# Nanobody mutations against a Lactobacillus 8-oxo-dGTP diphosphatase

The target was 8-oxo-dGTP diphosphatase from Lactobacillus, a type of enzyme that hydrolyses oxidized guanine nucleotides.

Target sequence: MTKKIIRVAAAAIIDQEKGLVLAGKRNADRLVGGYWEFPGGKIEKGETPQQTAKREVEEELNAEIVVGPQLGKTVRYEYDFGIVELTVFFAKMTAHDFKLVAHSKIEWLPAAQVGKLNWAPADAPLIVELAKTDVKKVEF

Starting nanobody (VHH) sequence: QVQLQESGGGLVQPGGSLRLSCAASGDIRRFNYMGWYRQSPGKQRELVATINGSGLTNHVYSVKGRFTISRENAKNAWYLQMNSLKPEDTGVYYCHAITRDPTESWGQGTQVTVSS

Predicted structure:
Amino acid sequence: MTKKIIRVAAAAIIDQEKGLVLAGKRNADRLVGGYWEFPGGKIEKGETPQQTAKREVEEELNAEIVVGPQLGKTVRYEYDFGIVELTVFFAKMTAHDFKLVAHSKIEWLPAAQVGKLNWAPADAPLIVELAKTDVKKVEF
Amino acid sequence: QVQLQESGGGLVQPGGSLRLSCAASGDIRRFNYMGWYRQSPGKQRELVATINGSGLTNHVYSVKGRFTISRENAKNAWYLQMNSLKPEDTGVYYCHAITRDPTESWGQGTQVTVSS
Repeated sequence: MTKKIIRVAAAAIIDQEKGLVLAGKRNADRLVGGYWEFPGGKIEKGETPQQTAKREVEEELNAEIVVGPQLGKTVRYEYDFGIVELTVFFAKMTAHDFKLVAHSKIEWLPAAQVGKLNWAPADAPLIVELAKTDVKKVEF
Repeated sequence: QVQLQESGGGLVQPGGSLRLSCAASGDIRRFNYMGWYRQSPGKQRELVATINGSGLTNHVYSVKGRFTISRENAKNAWYLQMNSLKPEDTGVYYCHAITRDPTESWGQGTQVTVSS
């Protein structure tokens, strides 16, 4: 009873024209603060993971996305407070007026260069798959 | 591709200690994450502990207080000090890394057996 599972969905938002992916730096006062992540949050009752990713991007960035295929596999990462199950989808932005609520900054970078950032533990395994992906060819 | 090699596994009685070592072929100051996973018979490989490039550690609940991950940049190595070992700690222990390239690498595994 001491291990709860926290299901999280997030978006690897890509700019297919420039071959870039969006990362957000978590606000310092959050769990794992100051590390980079894909924007996202906890899956709520009645939501699909895709719906969660879309809702969380709207809430955290004031942006709209079209959700695409999953990036890699769902990652399980156990913290001392619980197990995070993270599912990340490729997404592309259809509208935005960026307002950063949960992040201190955002960065667009080439997929092959994502290792330059300090990623949160649950997100980090996915950057290997992301770096091998030609994001210009992701199909929506 | 970074090569990883574990050492330090073996047979130990309950309550005993072991120290696992992972030697890397690359400069670990350039790694995002370094970690230890284990796989018990009939189970999936599971996280044990991680340490990142800044020295931030995480230990899963079942080993917290008994196991300690550490690293030694000069030797391109990280370690798992395992104290108060229990039979349920038996399994194959793998070291794991995510580099800044980025790439993912796994060691070959080292057997830890805790039994009388």

One side of the target site comprised strand residues Tyr35 and Tyr77 to Tyr79, with loop residue Asp80. The other was a stretch of loop and helix from Ala112 to Ala131. Numbering is sequential along each chain and follows no antibody scheme.

All structures and binding effects were computed rather than measured. Each candidate was compared with the parent sequence, the best design up to that point, and a mutation was carried forward only where stated.

## 1. N52Q

Binder Asn52, in CDR2, hydrogen-bonded to target Tyr35. Predicted affinity for the N52Q variant fell sharply, and no reliable binding pose emerged. Glutamine kept the amide but added a methylene, which may have put the group out of register with Tyr35.

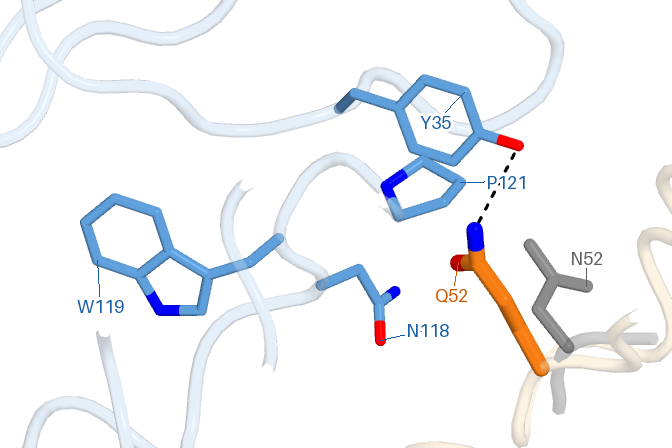
N52Q, with the old side chain in gray, the new one in orange, and target Tyr35, Asn118, Trp119 and Pro121 in blue. Dashes in these pictures mark polar contacts in a single prediction; the discussion ignores those that don't recur across predictions.

## 2. P102V

Binder Pro102, in CDR3, rested against target Gly115, Ile127, Val128 and Ala131. The P102V variant was predicted to be a much weaker binder than the parent sequence. It could not be placed with confidence. Valine is nonpolar and similar in size, so proline's ring may have mattered more than hydrophobicity alone.

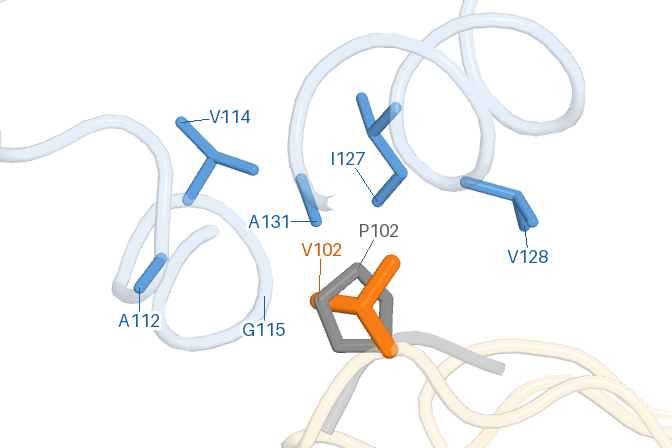
P102V with target Gly115, Ile127, Val128 and Ala131.

## 3. I98L

Binder Ile98, in CDR3, lay against Ala124 and Pro125 of a target helix. It seemed that I98L left predicted affinity far lower. The modelled complex was too uncertain to interpret, but moving the side chain's branch point may have spoiled a close fit.

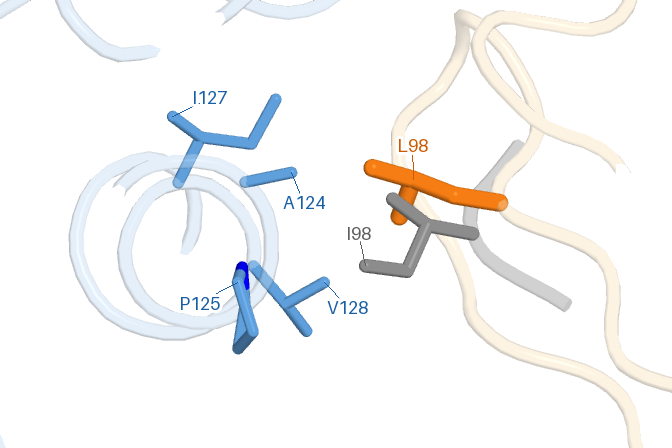
I98L with target Ala124, Pro125, Ile127 and Val128.

## 4. T50K

Binder Thr50, in CDR2, both packed against and hydrogen-bonded to target Tyr77. Computed affinity for the T50K variant dropped steeply, with no dependable pose. A long, charged lysine probably could not fit where a short hydroxyl-bearing side chain had met the tyrosine.

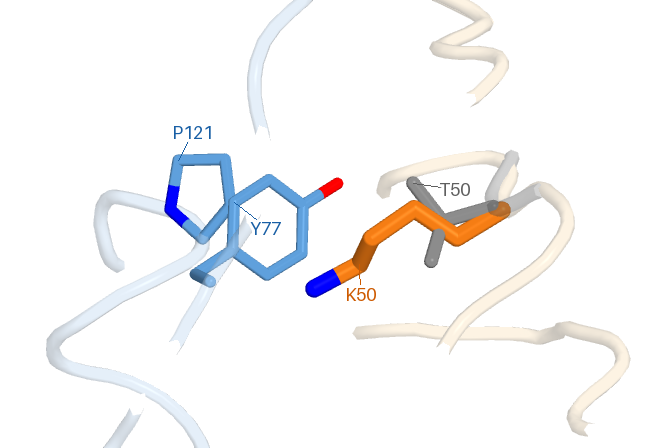
T50K laid onto the parent's pose, with target Tyr77 and Pro121.

## 5. R100F

Binder Arg100, in CDR3, hydrogen-bonded to target Asn118 and the backbone of Gly115 and Lys116, and also leaned on Gly115. The R100F variant was modelled as a far weaker binder than the parent sequence. Its position on the target was unresolved. Phenylalanine has no side-chain donors for backbone carbonyls, which likely accounted for the loss.

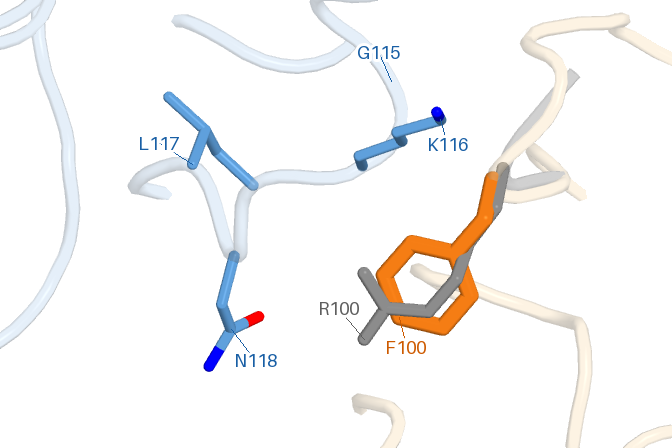
R100F with target Gly115, Lys116, Leu117 and Asn118.

## 6. T103I

Binder Thr103, in CDR3, only grazed target Val128. T103I appeared to leave predicted affinity about where it was, and the parent sequence was retained. Isoleucine made the same marginal contact, suggesting that a more hydrophobic side chain had little to bury against here.

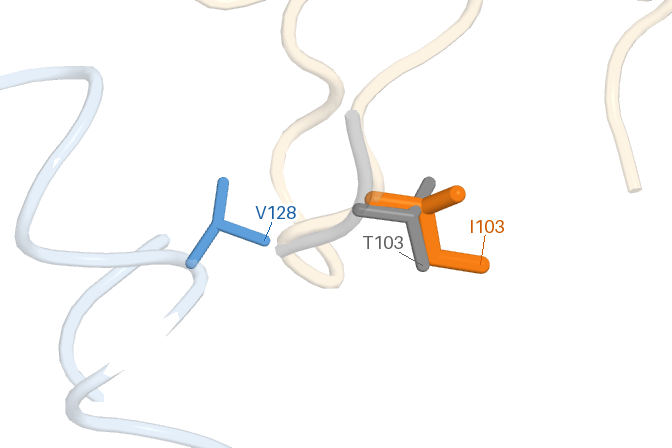
T103I with target Val128.

## 7. E104R

Binder Glu104, in CDR3, sat against target Val128. Predicted affinity for the E104R variant went down heavily, and no trustworthy complex was obtained. Glutamate had made no salt bridge to the target, so the contacts did not explain the cost of reversing its charge.

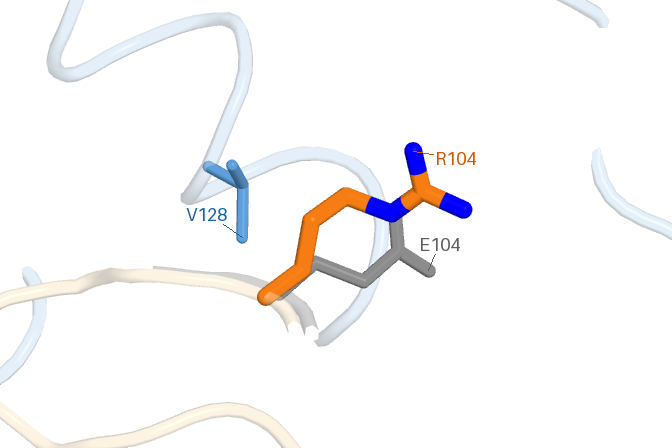
E104R laid onto the parent's pose, with target Val128.

## 8. H59F

Binder His59, in CDR2, made only glancing contact with target Asp80. The H59F variant was expected to bind much more weakly than the parent sequence. Its pose was uncertain. So slight a contact did not account for the result, though an effect on neighbouring binder residues Asn58 and Val60 was possible.

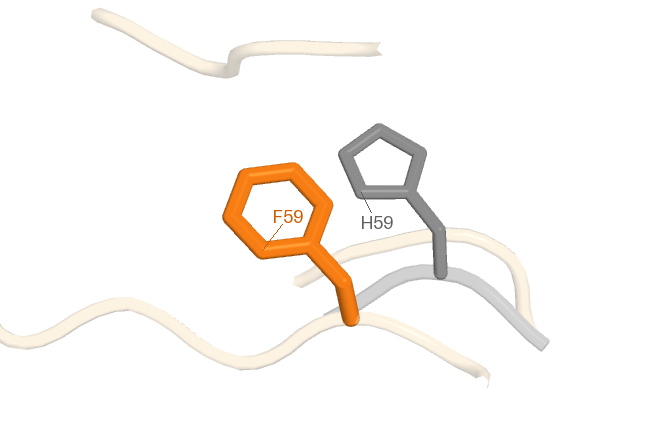
H59F, with no target residue close enough to be drawn.

## 9. P102Q

This candidate put glutamine in place of binder Pro102, which contacted target Gly115, Ile127, Val128 and Ala131. It seemed that P102Q left computed affinity much lower. No convincing pose was found. A longer, polar side chain probably suited this nonpolar patch poorly, and the loop also lost proline's constraint.

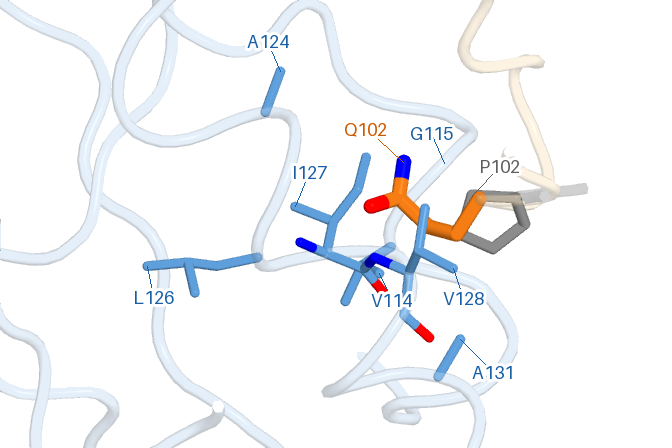
P102Q laid onto the parent's pose, with target Gly115, Ile127, Val128 and Ala131.

## 10. P102G

Glycine removed the binder's Pro102 ring from the same patch around target Ile127. Modelled affinity for the P102G variant fell a long way, and its placement was unreliable. Lost packing and a more flexible CDR3 could both have contributed.

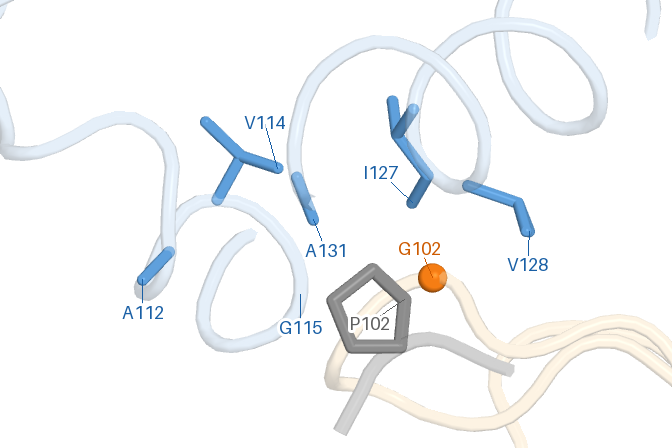
P102G laid onto the parent's pose, with target Gly115, Ile127, Val128 and Ala131.

## 11. N32D

Binder Asn32, in CDR1, hydrogen-bonded to the backbone of target Gly115. The N32D variant was predicted to be a far weaker binder than the parent sequence. It had no well-defined pose. Aspartate is almost the same shape as asparagine, so the likely problem was a negative charge close to backbone carbonyls.

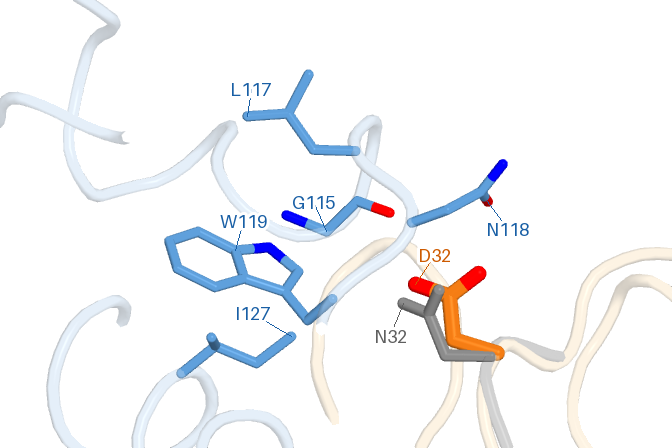
N32D laid onto the parent's pose, with target Gly115, Leu117, Asn118 and Trp119.

## 12. N58P

Binder Asn58, in CDR2, lay against target Tyr77 and hydrogen-bonded both to it and to the Glu78 backbone. N58P appeared to leave predicted affinity far lower. The complex could not be modelled reliably. Proline lacks the side-chain amide for those bonds and may also have distorted the binder's backbone beside the target strand.

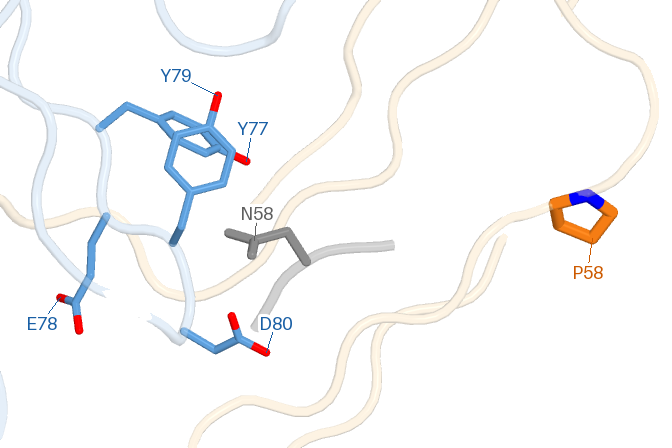
N58P laid onto the parent's pose, with target Tyr77, Glu78, Tyr79 and Asp80.

## 13. Y33W

Binder Tyr33, in CDR1, hydrogen-bonded to the backbone of target Trp119 and packed against Pro121 and Ala124. Predicted affinity for the Y33W variant went up, and this candidate became the parent sequence.

Tryptophan kept the backbone bond and the Pro121 contact, though it no longer packed against Ala124. Next to it, binder Asn32 gained hydrogen bonds to the backbone of target Leu117 and Trp119. The indole, which combines a broad ring with an NH donor, may have seated CDR1 better against this loop.

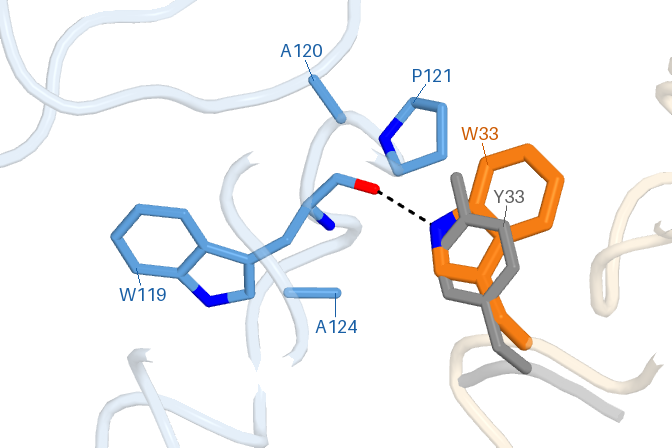
Y33W with target Trp119, Ala120, Pro121 and Ala124.

## 14. P102S

In the new parent sequence, binder Pro102 still met target Gly115, Ile127, Val128 and Ala131. The P102S variant was computed to be a much weaker binder, with no credible pose. Serine thus behaved like valine, glutamine and glycine. Their differing sizes and polarities pointed to loss of the proline ring as the shared cause.

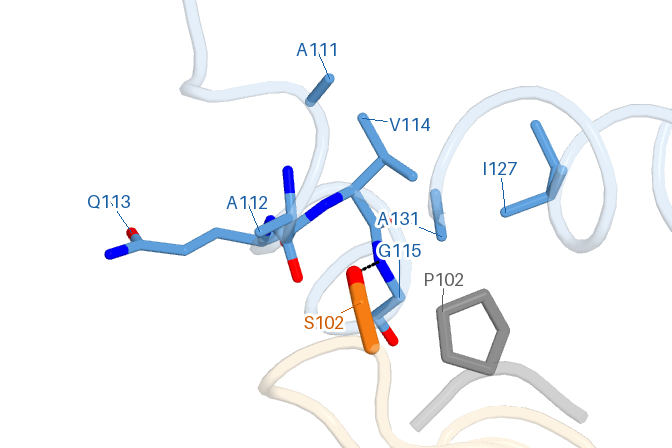
P102S with target Ala112, Gly115, Ile127 and Ala131.

## 15. W33V

Binder Trp33 hydrogen-bonded to the target's Trp119 backbone and rested on Pro121. It seemed that W33V left expected affinity much lower. Valine lost both interactions and merely brushed target Ala124. A new hydrogen bond from binder Asn58 to the target's Asp80 backbone evidently did not compensate. The position probably needed the reach and donor group that tyrosine and tryptophan share.

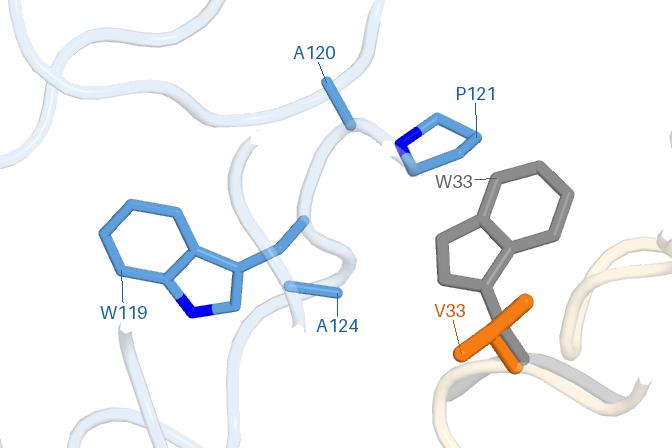
W33V with target Trp119, Ala120, Pro121 and Ala124.

## 16. N32L

With Trp33 beside it, binder Asn32 hydrogen-bonded to the backbone of target Gly115, Leu117 and Trp119. Predicted affinity for the N32L variant rose sharply, and the mutation joined Y33W in the parent sequence.

Leucine gave up those bonds and made only light contact with target Leu117, Asn118, Trp119 and Ile127, while binder Pro102 stopped packing against target Gly115. These contacts did not explain the gain. One possibility was that a polar group paid more to shed water here than its bonds returned, which would also fit the result for aspartate, although that was tested beside Tyr33.

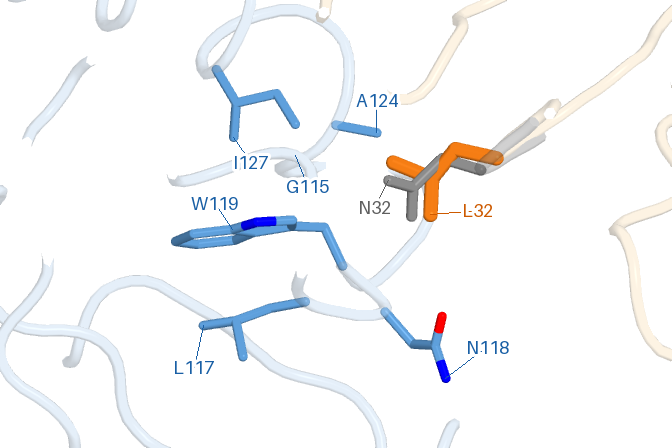
N32L with target Gly115, Leu117, Asn118, Trp119 and Ile127.

## 17. I98Y

Binder Ile98 still lay against target Ala124 and Pro125. The I98Y variant was predicted to be a weaker binder than the parent sequence. Tyrosine kept both contacts and reached target Val128, but packing was lost between binder Glu104 and Val128, and between binder Tyr61 and target Lys3. The larger ring may have displaced Glu104 and shifted the binder. Together with I98L, this suggested a preference for isoleucine's particular shape.

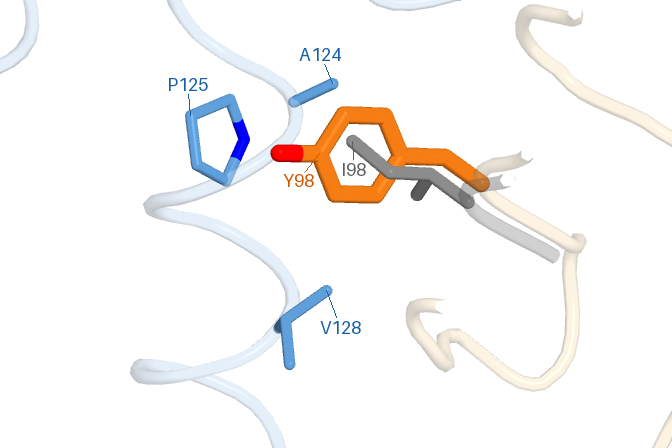
I98Y with target Ala124, Pro125 and Val128.

## The resulting design and the target's preferences

The best design carried N32L and Y33W. It was predicted to bind far better than the starting nanobody, and its interface was modelled with confidence.

Final sequence: QVQLQESGGGLVQPGGSLRLSCAASGDIRRFLWMGWYRQSPGKQRELVATINGSGLTNHVYSVKGRFTISRENAKNAWYLQMNSLKPEDTGVYYCHAITRDPTESWGQGTQVTVSS

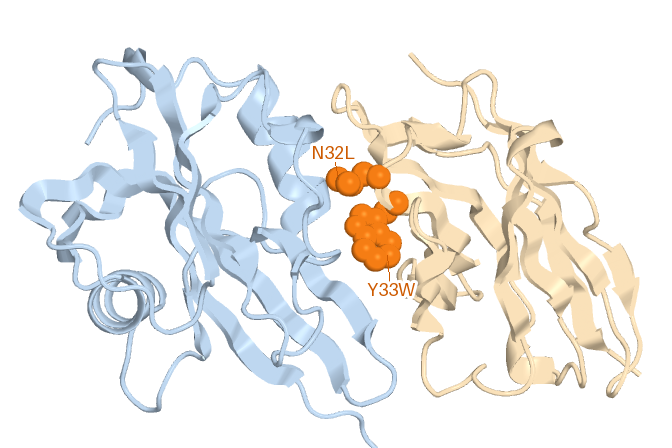
The whole final complex, with the target in pale blue, the binder in pale orange, and the N32L and Y33W side chains as orange spheres.

Along the target's loop and helix, the predictions favored leucine at binder position 32 and an aromatic hydrogen-bond donor at 33, preferably tryptophan, to meet the target's Trp119 backbone and Pro121. In CDR3 they favored Ile98 against target Ala124 and Pro125, Arg100 bonding to target Asn118 and the Gly115 to Leu117 backbone, and Pro102 against target Ile127, Val128 and Ala131. Binder Glu104 added packing against Val128.

On the strand side, they favored keeping short polar side chains: binder Thr50 and Asn58 at target Tyr77, and binder Asn52 at target Tyr35. Binder Leu47, Leu56, Val60 and Tyr61 supplied further packing, and Lys64 formed a salt bridge with target Asp80, but these were never varied.

The predictions argued against replacing Pro102, reshaping Ile98, lengthening the side chains at 50 or 52, or removing the donors at 33, 58 or 100. Aspartate at 32, phenylalanine at 59 and arginine at 104 were also disfavored. Overall, they favored preserving the shapes and hydrogen bonds of CDR2 and CDR3 while presenting a larger nonpolar surface from CDR1.